# Side-chain replacements in a minibinder against a Pseudonocardiaceae peptidase inhibitor

Target, a peptidase inhibitor from Pseudonocardiaceae: MRHISRVTKPVVVAALGLAGALGATAPASAQSAPAAAYNCTPGYFCMYSGWKGGGHRCQYRDNTPNTADACSFIRAGEPVRSVWNGTGKTATYYTNTNYHHRVGSTKPGHGGNLQGDYQIRSIKF

Starting minibinder: QQEQLLQELRRLLNYYFPGKDEINDAEIREVLAKSPEVARHYDRLKRHLEEVFDPEGGKYTKDEILQAFDDVLEQ

Predicted structure:
């Protein structure tokens, strides 16, 4: 298994599983970014000022034309470094308010580190 | 090594599709074909893109493509 190449991604190497107990129990052996590491509130889309769910967290569950309204790190000018989608719907996110300039989407139960230096200013579900 | 490949894909995307934020499956295949080291991951990249992202109009953003590639290299 390759480890994470960027300094900010978790190295998810389960304990060297003695095969015996591991069958079903090896943590993280199949996932790039396990949901537990993000600490996202169930039912929410979470965005973070740090990598891998680090830093400050803001969360949303409804169409959000302006993330700054409920997110202090957005008001402070900080970029979004990572996201996790704990909702049951695809989250689509944009760098401008009012759903302009799509930068990505994330299906339910997925997330990860963003690959640019930008804010998420609106979100659609 | 993994970071070098990720940076290579970033450079290729920006070189062949400058000023374009989104590209389709055919364009992804074309840009990966420019480097054998990147191209060998195409099948895993395509599978990961389909699993994680929901393309709008059949297109993925460069950020989505790079995130997926980084995830594939991590595995």
């Amino acid at each position: 298994m390759r480890h994470i190449s960027r300094v900010t991604k978790p190295v998810v190497v389960a304990a060297l599983g003695l095969a015996g107990a591991l069958g079903a129990t090896a943590p993280a052996s199949a996932q790039s970014a396990p949901a537990a590491a993000y600490n996202c509130t169930p039912g929410y889309f979470c965005m973070y000022s740090g990598w891998k769910g680090g830093g400050h967290r803001c969360q949303y569950r409804d169409n959000t034309p302006n993330t700054a309204d409920a997110c202090s790190f957005i008001r402070a000018g900080e970029p979004v470094r990572s996201v996790w989608n704990g909702t049951g719907k695809t989250a689509t996110y944009y760098t401008n308010t009012n759903y302009h300039h799509r930068v990505g989407s994330t299906k339910p139960g997925h997330g990860g580190n963003l690959q640019g230096d930008y804010q998420i200013r609106s979100i659609k579900f | 090594q993994q970071e070098q490949l990720l940076q290579e894909l970033r450079r290729l995307l920006n070189y062949y599709f400058p000023g374009k934020d989104e590209i389709n499956d055919a364009e992804i295949r074309e840009v990966l074909a420019k480097s054998p080291e990147v191209a060998r991951h195409y099948d895993r990249l395509k599978r990961h893109l389909e699993e994680v992202f929901d393309p709008e109009g059949g297109k993925y953003t460069k950020d989505e493509i790079l995130q997926a590639f980084d995830d594939v290299l991590e595995q």

All structures and binding effects below, however plausible, were computed rather than measured.

## Round 1: Val52→Asn/Glu64→Tyr

After Val52→Asn/Glu64→Tyr, the predicted affinity was far lower, and no reliable complex emerged. The binder's Val52, in helix 3, had rested against target His110 and shared a backbone hydrogen bond with target Lys107. Glu64, in helix 4, had formed a salt bridge with target Arg102, lain against Gly104 and hydrogen-bonded to Ser105. Tyrosine could not supply that charge, and asparagine made a hydrophobic position polar, so either could have been responsible.

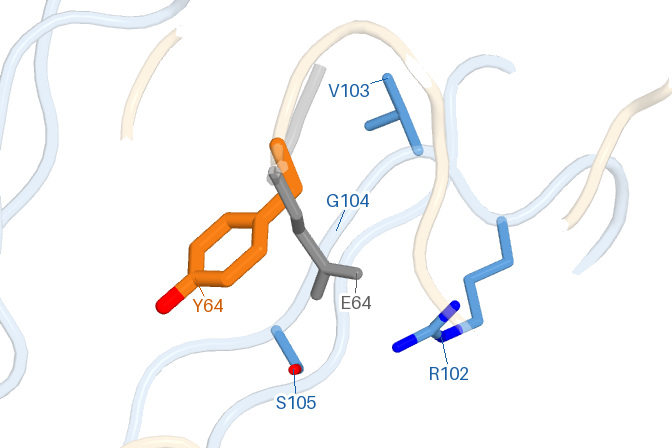
Glu64→Tyr laid onto the earlier pose near target Arg102, Gly104 and Ser105, with the old side chain gray, the new one orange and target residues blue. Only one of the repeated predictions is pictured each time, with dashes for its possible hydrogen bonds; the text follows the consensus of the predictions, so the two can differ.

## Round 2: Glu22→Ala/Glu64→Gly

Glu22→Ala/Glu64→Gly was a large predicted loss for binding and left the pose uncertain. Glu22, on a binder loop, had paired with target Arg102, as had Glu64. Removing these carboxylates plausibly left the arginine short of partners, and glycine may also have loosened helix 4.

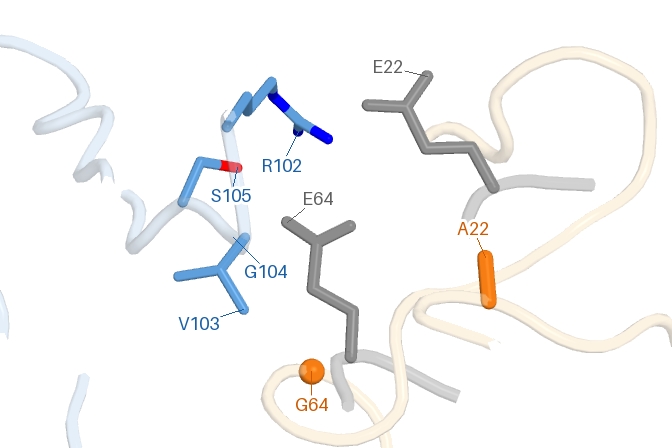
Glu22→Ala/Glu64→Gly with target Arg102, Val103, Gly104 and Ser105.

## Round 3: Glu50→Asp/Asp54→Pro

On this prediction, Glu50→Asp/Asp54→Pro would have made binding much weaker, with no dependable placement of the binder. The backbone of Glu50, in helix 3, had hydrogen-bonded to target Lys107. Loop residue Asp54 had touched target Thr90 and used its own backbone to bond with Ser105. Proline restricts the backbone and lacks an amide hydrogen, while aspartate favors helices less than glutamate, so both could have disturbed this stretch.

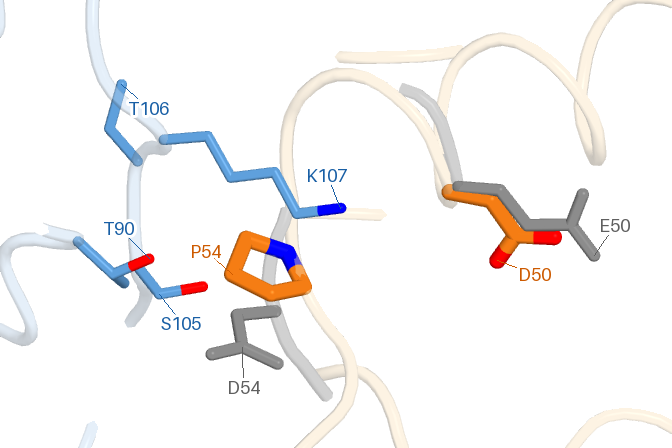
Glu50→Asp/Asp54→Pro laid onto the earlier pose beside target Thr90, Ser105 and Lys107.

## Round 4: Glu22→Asp/Glu56→Met

Glu22→Asp/Glu56→Met probably impaired binding severely, according to a prediction that found no convincing pose. Both loop glutamates had formed salt bridges with target Arg102. Aspartate kept the charge with less reach, and methionine offered length without charge. Either may have undermined the pairing.

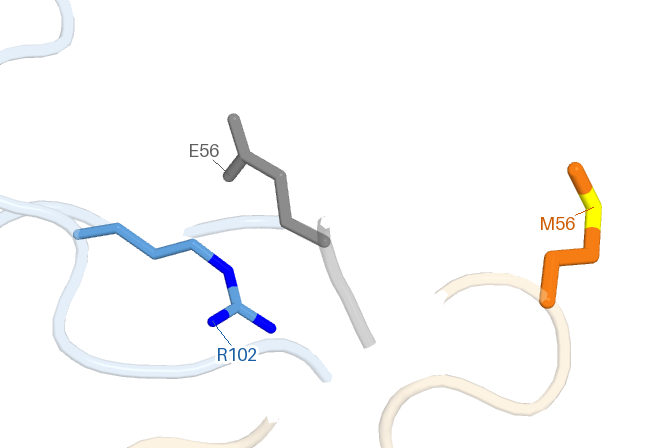
Glu56→Met laid onto the earlier pose next to target Arg102.

## Round 5: Asp63→Asn/Asp70→Asn

After Asp63→Asn/Asp70→Asn, both in helix 4, the predicted affinity was higher, and this became the best design so far. Asp63 had sat among target Val103, Gln115 and Tyr118. Asn63 kept a hydrogen bond to the Gln115 backbone and still leaned on Tyr118, but lost the bonds to Gly116 and Tyr118. Position 70 exchanged a salt bridge with target Arg6 for contact with Gln115, and the binder's Arg10 lost its bond to the Gln115 side chain.

These contacts did not explain the gain. A neutral amide may have been cheaper to bury against this uncharged patch, but neither replacement was tested alone.

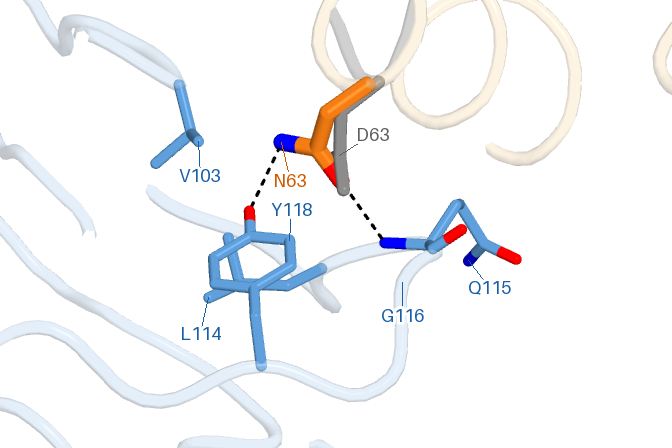
Asp63→Asn among target Val103, Leu114, Gln115, Gly116 and Tyr118.

## Round 6: Phe53→Trp/Glu64→Asp

Phe53→Trp/Glu64→Asp was a heavy loss for modelled binding, and the complex could not be placed with confidence. Loop residue Phe53 had only grazed target Ser105 and Lys107, whereas Glu64 had engaged Arg102, Gly104 and Ser105. The shorter aspartate may have failed to reach the arginine, though crowding by tryptophan was also possible.

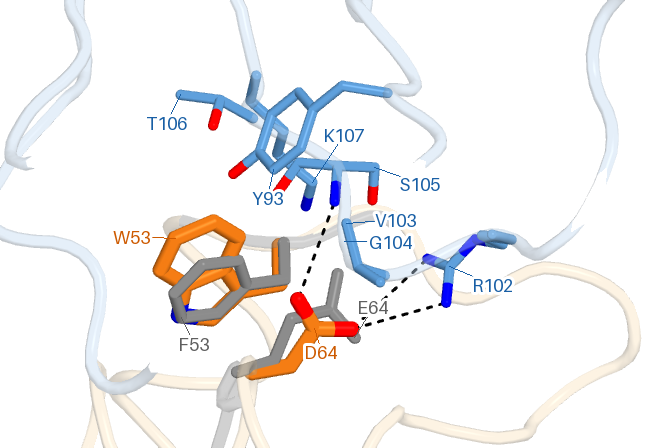
Phe53→Trp/Glu64→Asp near target Tyr93 and the stretch from Arg102 to Lys107.

## Round 7: Glu56→Tyr/Glu74→Ala

On this prediction, Glu56→Tyr/Glu74→Ala would have weakened binding. Tyr56 still lay against target Arg102 but could not form the glutamate's salt bridge. Glu74, in helix 4, had only brushed target Lys52, and alanine made no lasting contact. The lost charge at 56 seemed the likelier cause, although the pair could not establish that.

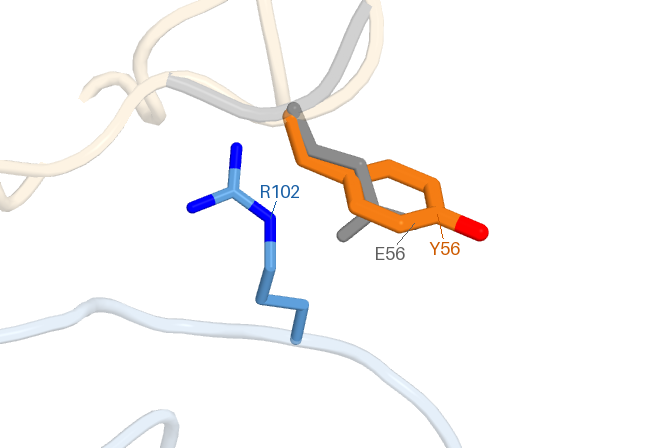
Glu56→Tyr beside target Arg102.

## Round 8: Phe53→Tyr/Leu66→Glu

Phe53→Tyr/Leu66→Glu probably did serious harm to binding, as modelled. Tyr53 remained as marginal a contact as phenylalanine, and Glu66, in helix 4, rested on target Gln115 as leucine had. Nearby, the binder's Asn63 lost contact with target Tyr118, and its Gln67 shifted from Asn113 to Leu114. Putting a charge in place of a hydrophobic side chain may have unsettled helix 4, but the added hydroxyl at 53 could not be excluded.

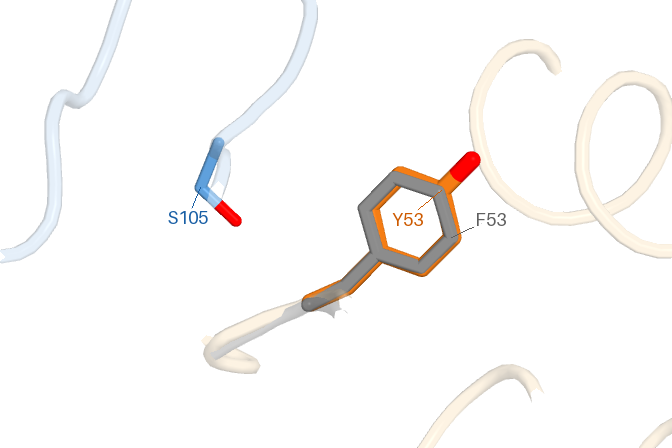
Phe53→Tyr near target Ser105.

## Round 9: Phe53→Ala

After Phe53→Ala, the predicted affinity was about the same, and the replacement was not kept. Alanine skimmed target Ser105 and Lys107 just as phenylalanine had, while the binder's Asp54 gained contact with Lys107. The aromatic ring apparently contributed little to the interface.

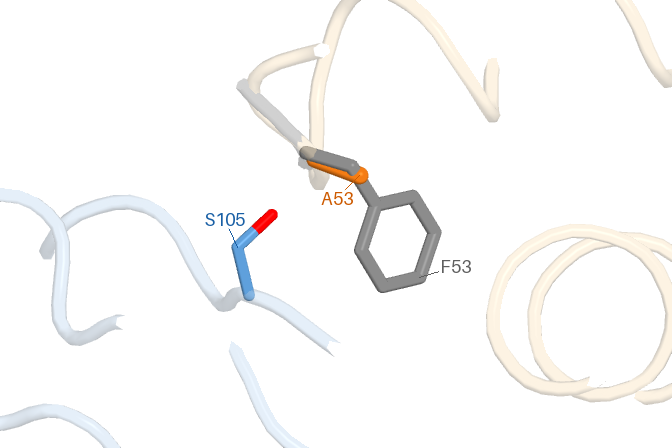
Phe53→Ala near target Ser105, with the old binder laid onto the new pose.

## Round 10: Asp54→Trp/Gln67→Leu

Asp54→Trp/Gln67→Leu was a major predicted loss for binding, with no trustworthy pose. Asp54 had fitted against target Thr90 and Ser105, and Gln67, in helix 4, against Asn113. Both replacements brought hydrophobic groups to polar surroundings, and tryptophan added considerable bulk. Their effects could not be separated.

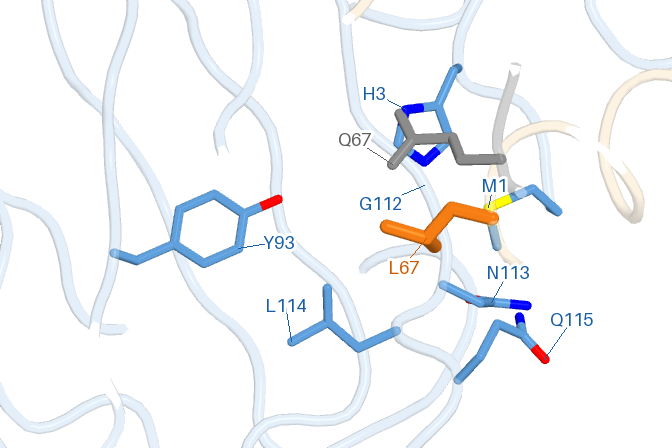
Gln67→Leu with target residues including Gly112, Asn113, Leu114 and Gln115.

## Round 11: Thr61→Ile

On this prediction, Thr61→Ile would have made binding far weaker. Thr61, in the loop before helix 4, had nestled against target Arg102 and Val103 and hydrogen-bonded to the Val103 backbone. Isoleucine preserved the packing but had no hydroxyl for that bond, and the binder's Asn63 also lost contact with target Tyr118. This lone replacement suggested that the hydroxyl mattered, perhaps because a covered backbone group is costly to leave without a partner.

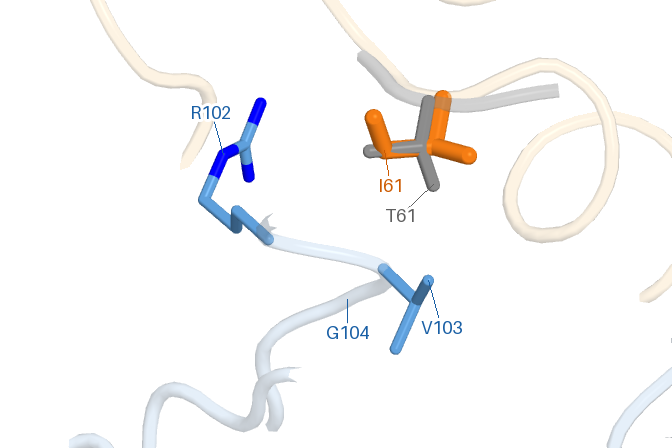
Thr61→Ile against target Arg102, Val103 and Gly104.

## Round 12: Asp21→Asn/Tyr60→Phe

Asp21→Asn/Tyr60→Phe probably made little difference to binding, by the computed comparison, and was not carried forward. Asp21 had hydrogen-bonded to target His101, whereas Asn21 bonded to the Arg102 backbone. Position 60 stayed at the fringe of Arg102 with either ring. Neither the charge nor the hydroxyl on these loop residues appeared essential.

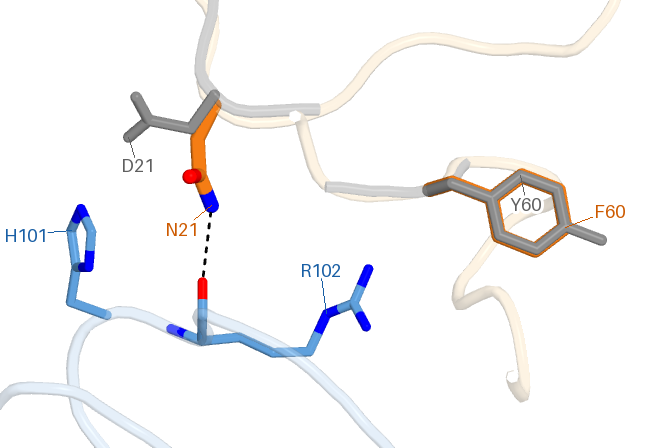
Asp21→Asn/Tyr60→Phe near target His101 and Arg102.

## Round 13: Lys59→Glu

After Lys59→Glu, the predicted affinity was higher, making this the best design so far. With either side chain, this loop position bonded to target Arg102 through its backbone, and the glutamate formed no salt bridge. The charge reversal may have helped at longer range, by removing repulsion from the arginine and adding attraction.

The loop also adjusted. The binder's Asp54 gained a hydrogen bond to target Thr90 and contact with Lys107, and its bond with Ser105 became backbone-to-backbone. Glu64 lost its bond to the Ser105 side chain.

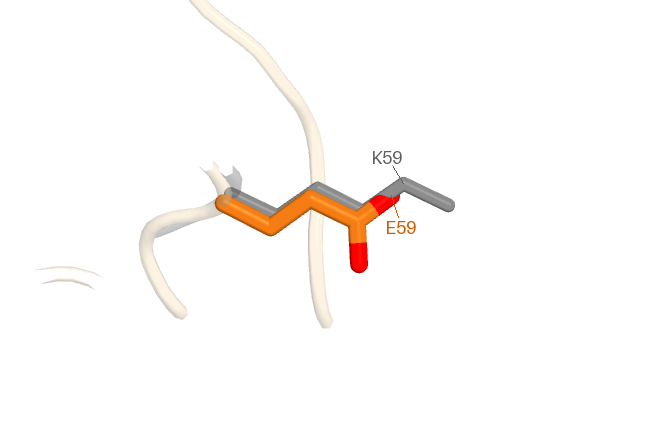
Lys59→Glu, with no target residue close enough to be drawn.

## Round 14: Glu64→Asp

Glu64→Asp on its own was a large loss for predicted binding. Aspartate still lay against target Gly104 and hydrogen-bonded to Ser105, but the salt bridge to Arg102 disappeared. The binder's Asp54 also lost its bond to target Thr90, and Asn63 its bond to the Val103 backbone. Since the charge was unchanged, reach seemed decisive, which fitted the poor results of the earlier pairs containing Tyr64, Gly64 or Asp64.

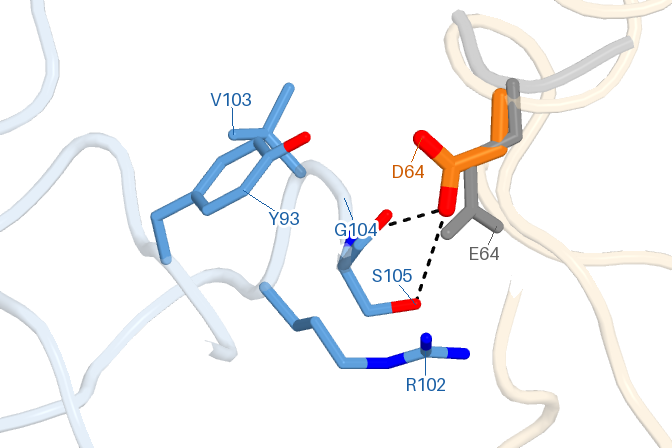
Glu64→Asp beside target Tyr93, Arg102, Val103, Gly104 and Ser105.

## Round 15: Glu22→Trp

On this prediction, Glu22→Trp would have greatly weakened binding. Tryptophan lay against target Arg102 in place of the salt bridge, and the binder's Asp54 lost its bond to target Thr90 and its contact with Lys107. Aromatic rings can interact well with arginine, but here a ring seemed a poor substitute for a well-placed carboxylate.

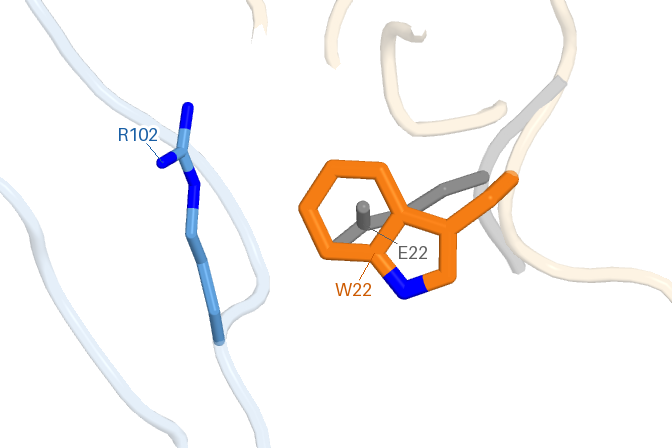
Glu22→Trp against target Arg102.

## Round 16: Glu51→Lys/Leu66→Gly

Glu51→Lys/Leu66→Gly probably damaged binding badly, and the prediction settled on no clear pose. Glu51, in helix 3, had rested on target His110, and Leu66 on Gln115. Glycine removed the leucine's packing and could have destabilized helix 4, while lysine reversed the charge beside the histidine. Either might have accounted for the result.

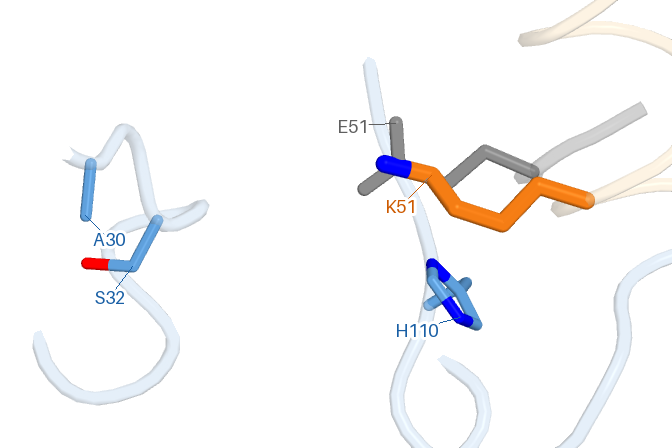
Glu51→Lys near target Ala30, Ser32 and His110.

## Round 17: His48→Arg/Glu56→Val

After His48→Arg/Glu56→Val, the predicted affinity was lower. In helix 3, Arg48 hydrogen-bonded to target Ser32, which histidine had scarcely reached. Val56 stayed against target Arg102 without a salt bridge, and the binder's Asn63 loosened from target Val103 and Leu114. As with Tyr56, the missing charge was a plausible cause, and any benefit from the new bond did not offset the losses.

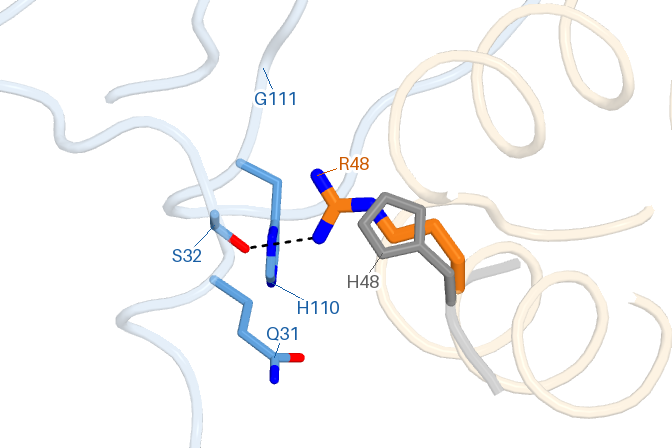
His48→Arg near target Gln31, Ser32, His110 and Gly111.

## Round 18: Glu22→Arg/Glu56→Gln

Glu22→Arg/Glu56→Gln was a steep loss for computed binding. Arg22 put a positive charge close to target Arg102, and Gln56 kept the packing there but not the salt bridge. The binder's Glu74 gained a salt bridge with target Lys52, which evidently did not compensate. Repulsion and lost attraction around Arg102 likely acted together.

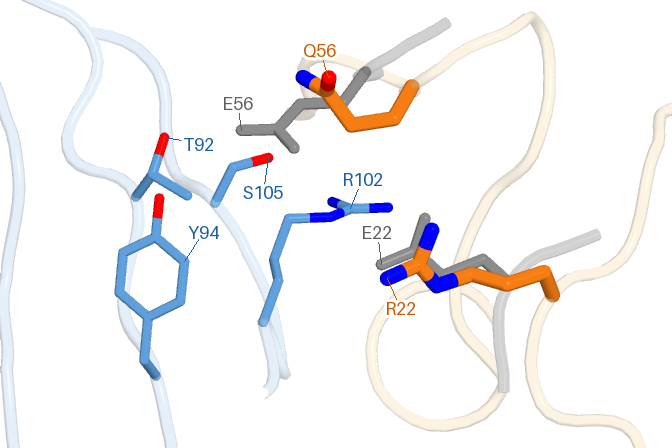
Glu22→Arg/Glu56→Gln with target Thr92, Tyr94, Arg102 and Ser105.

## Round 19: Phe53→Pro/Glu56→Leu

On this prediction, Phe53→Pro/Glu56→Leu would have made binding much weaker, and no credible pose was found. Leucine removed the charge that Glu56 had offered target Arg102. Phe53 had made only glancing contacts with target Tyr93 and Ser105 to Lys107. Because alanine had been tolerated there, any harm from proline more likely came from distorting the loop than from losing the ring.

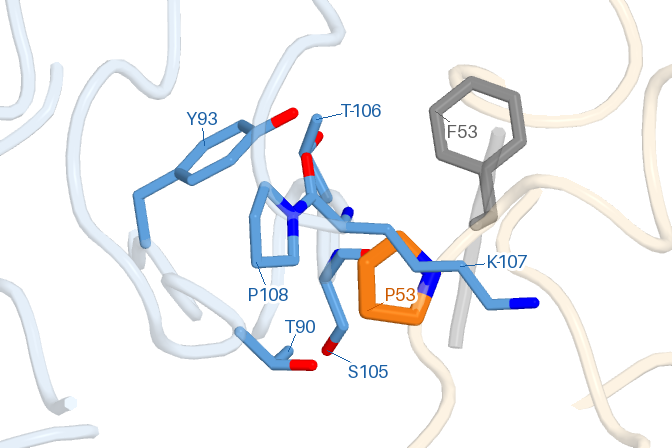
Phe53→Pro laid onto the earlier pose near target Thr90, Tyr93 and Ser105 to Pro108.

## The resulting design and the target's preferences

The best design overall came from round 13 and carried Lys59→Glu/Asp63→Asn/Asp70→Asn. Its predicted binding was far better than that of the start, with a confidently modelled interface.

Final minibinder: QQEQLLQELRRLLNYYFPGKDEINDAEIREVLAKSPEVARHYDRLKRHLEEVFDPEGGEYTKNEILQAFNDVLEQ

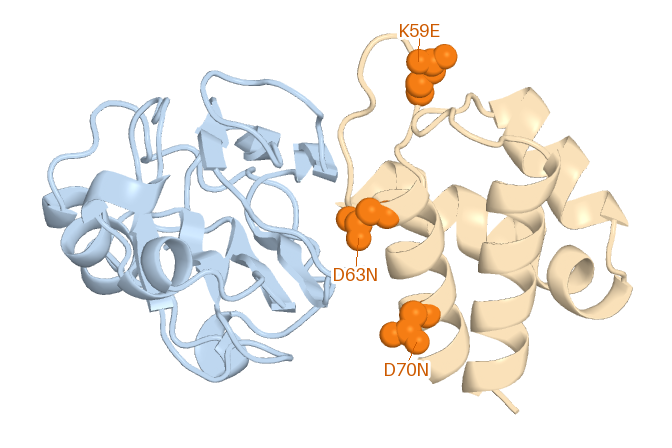
The whole final complex, with the target pale blue, the binder pale orange and the side chains that differ from the start as orange spheres.

Above all, the predictions favored acidic side chains around target Arg102, with the binder's Glu22, Glu56 and Glu64 forming salt bridges and Glu59 preferred to lysine nearby. Lone replacements supported positions 22, 59 and 64, whereas 56 was changed only in pairs, all unfavorable. Position 64 appeared to need glutamate's length as well as its charge.

Along the target's strand from Val103 to Thr106 and on to Lys107, the predictions favored preserving hydrogen bonds to the backbone, from the Thr61 hydroxyl and the main chain of binder residues 52 and 54. Toward target Gln115 and Tyr118, neutral Asn63 and Asn70 were preferred as a pair to aspartates. The binder's Glu51 and Val52 on target His110, Leu66 on Gln115 and Gln67 on Asn113 rounded out the interface, though none was tested alone. Position 53 tolerated alanine, and positions 21 and 60 a conservative pair of replacements.

The predictions argued against shortening or neutralizing the glutamates that paired with target Arg102, placing positive charge beside it, or trading the Thr61 hydroxyl for hydrophobic bulk. With less certainty, they also disfavored proline at binder positions 53 and 54 and glycine in helix 4.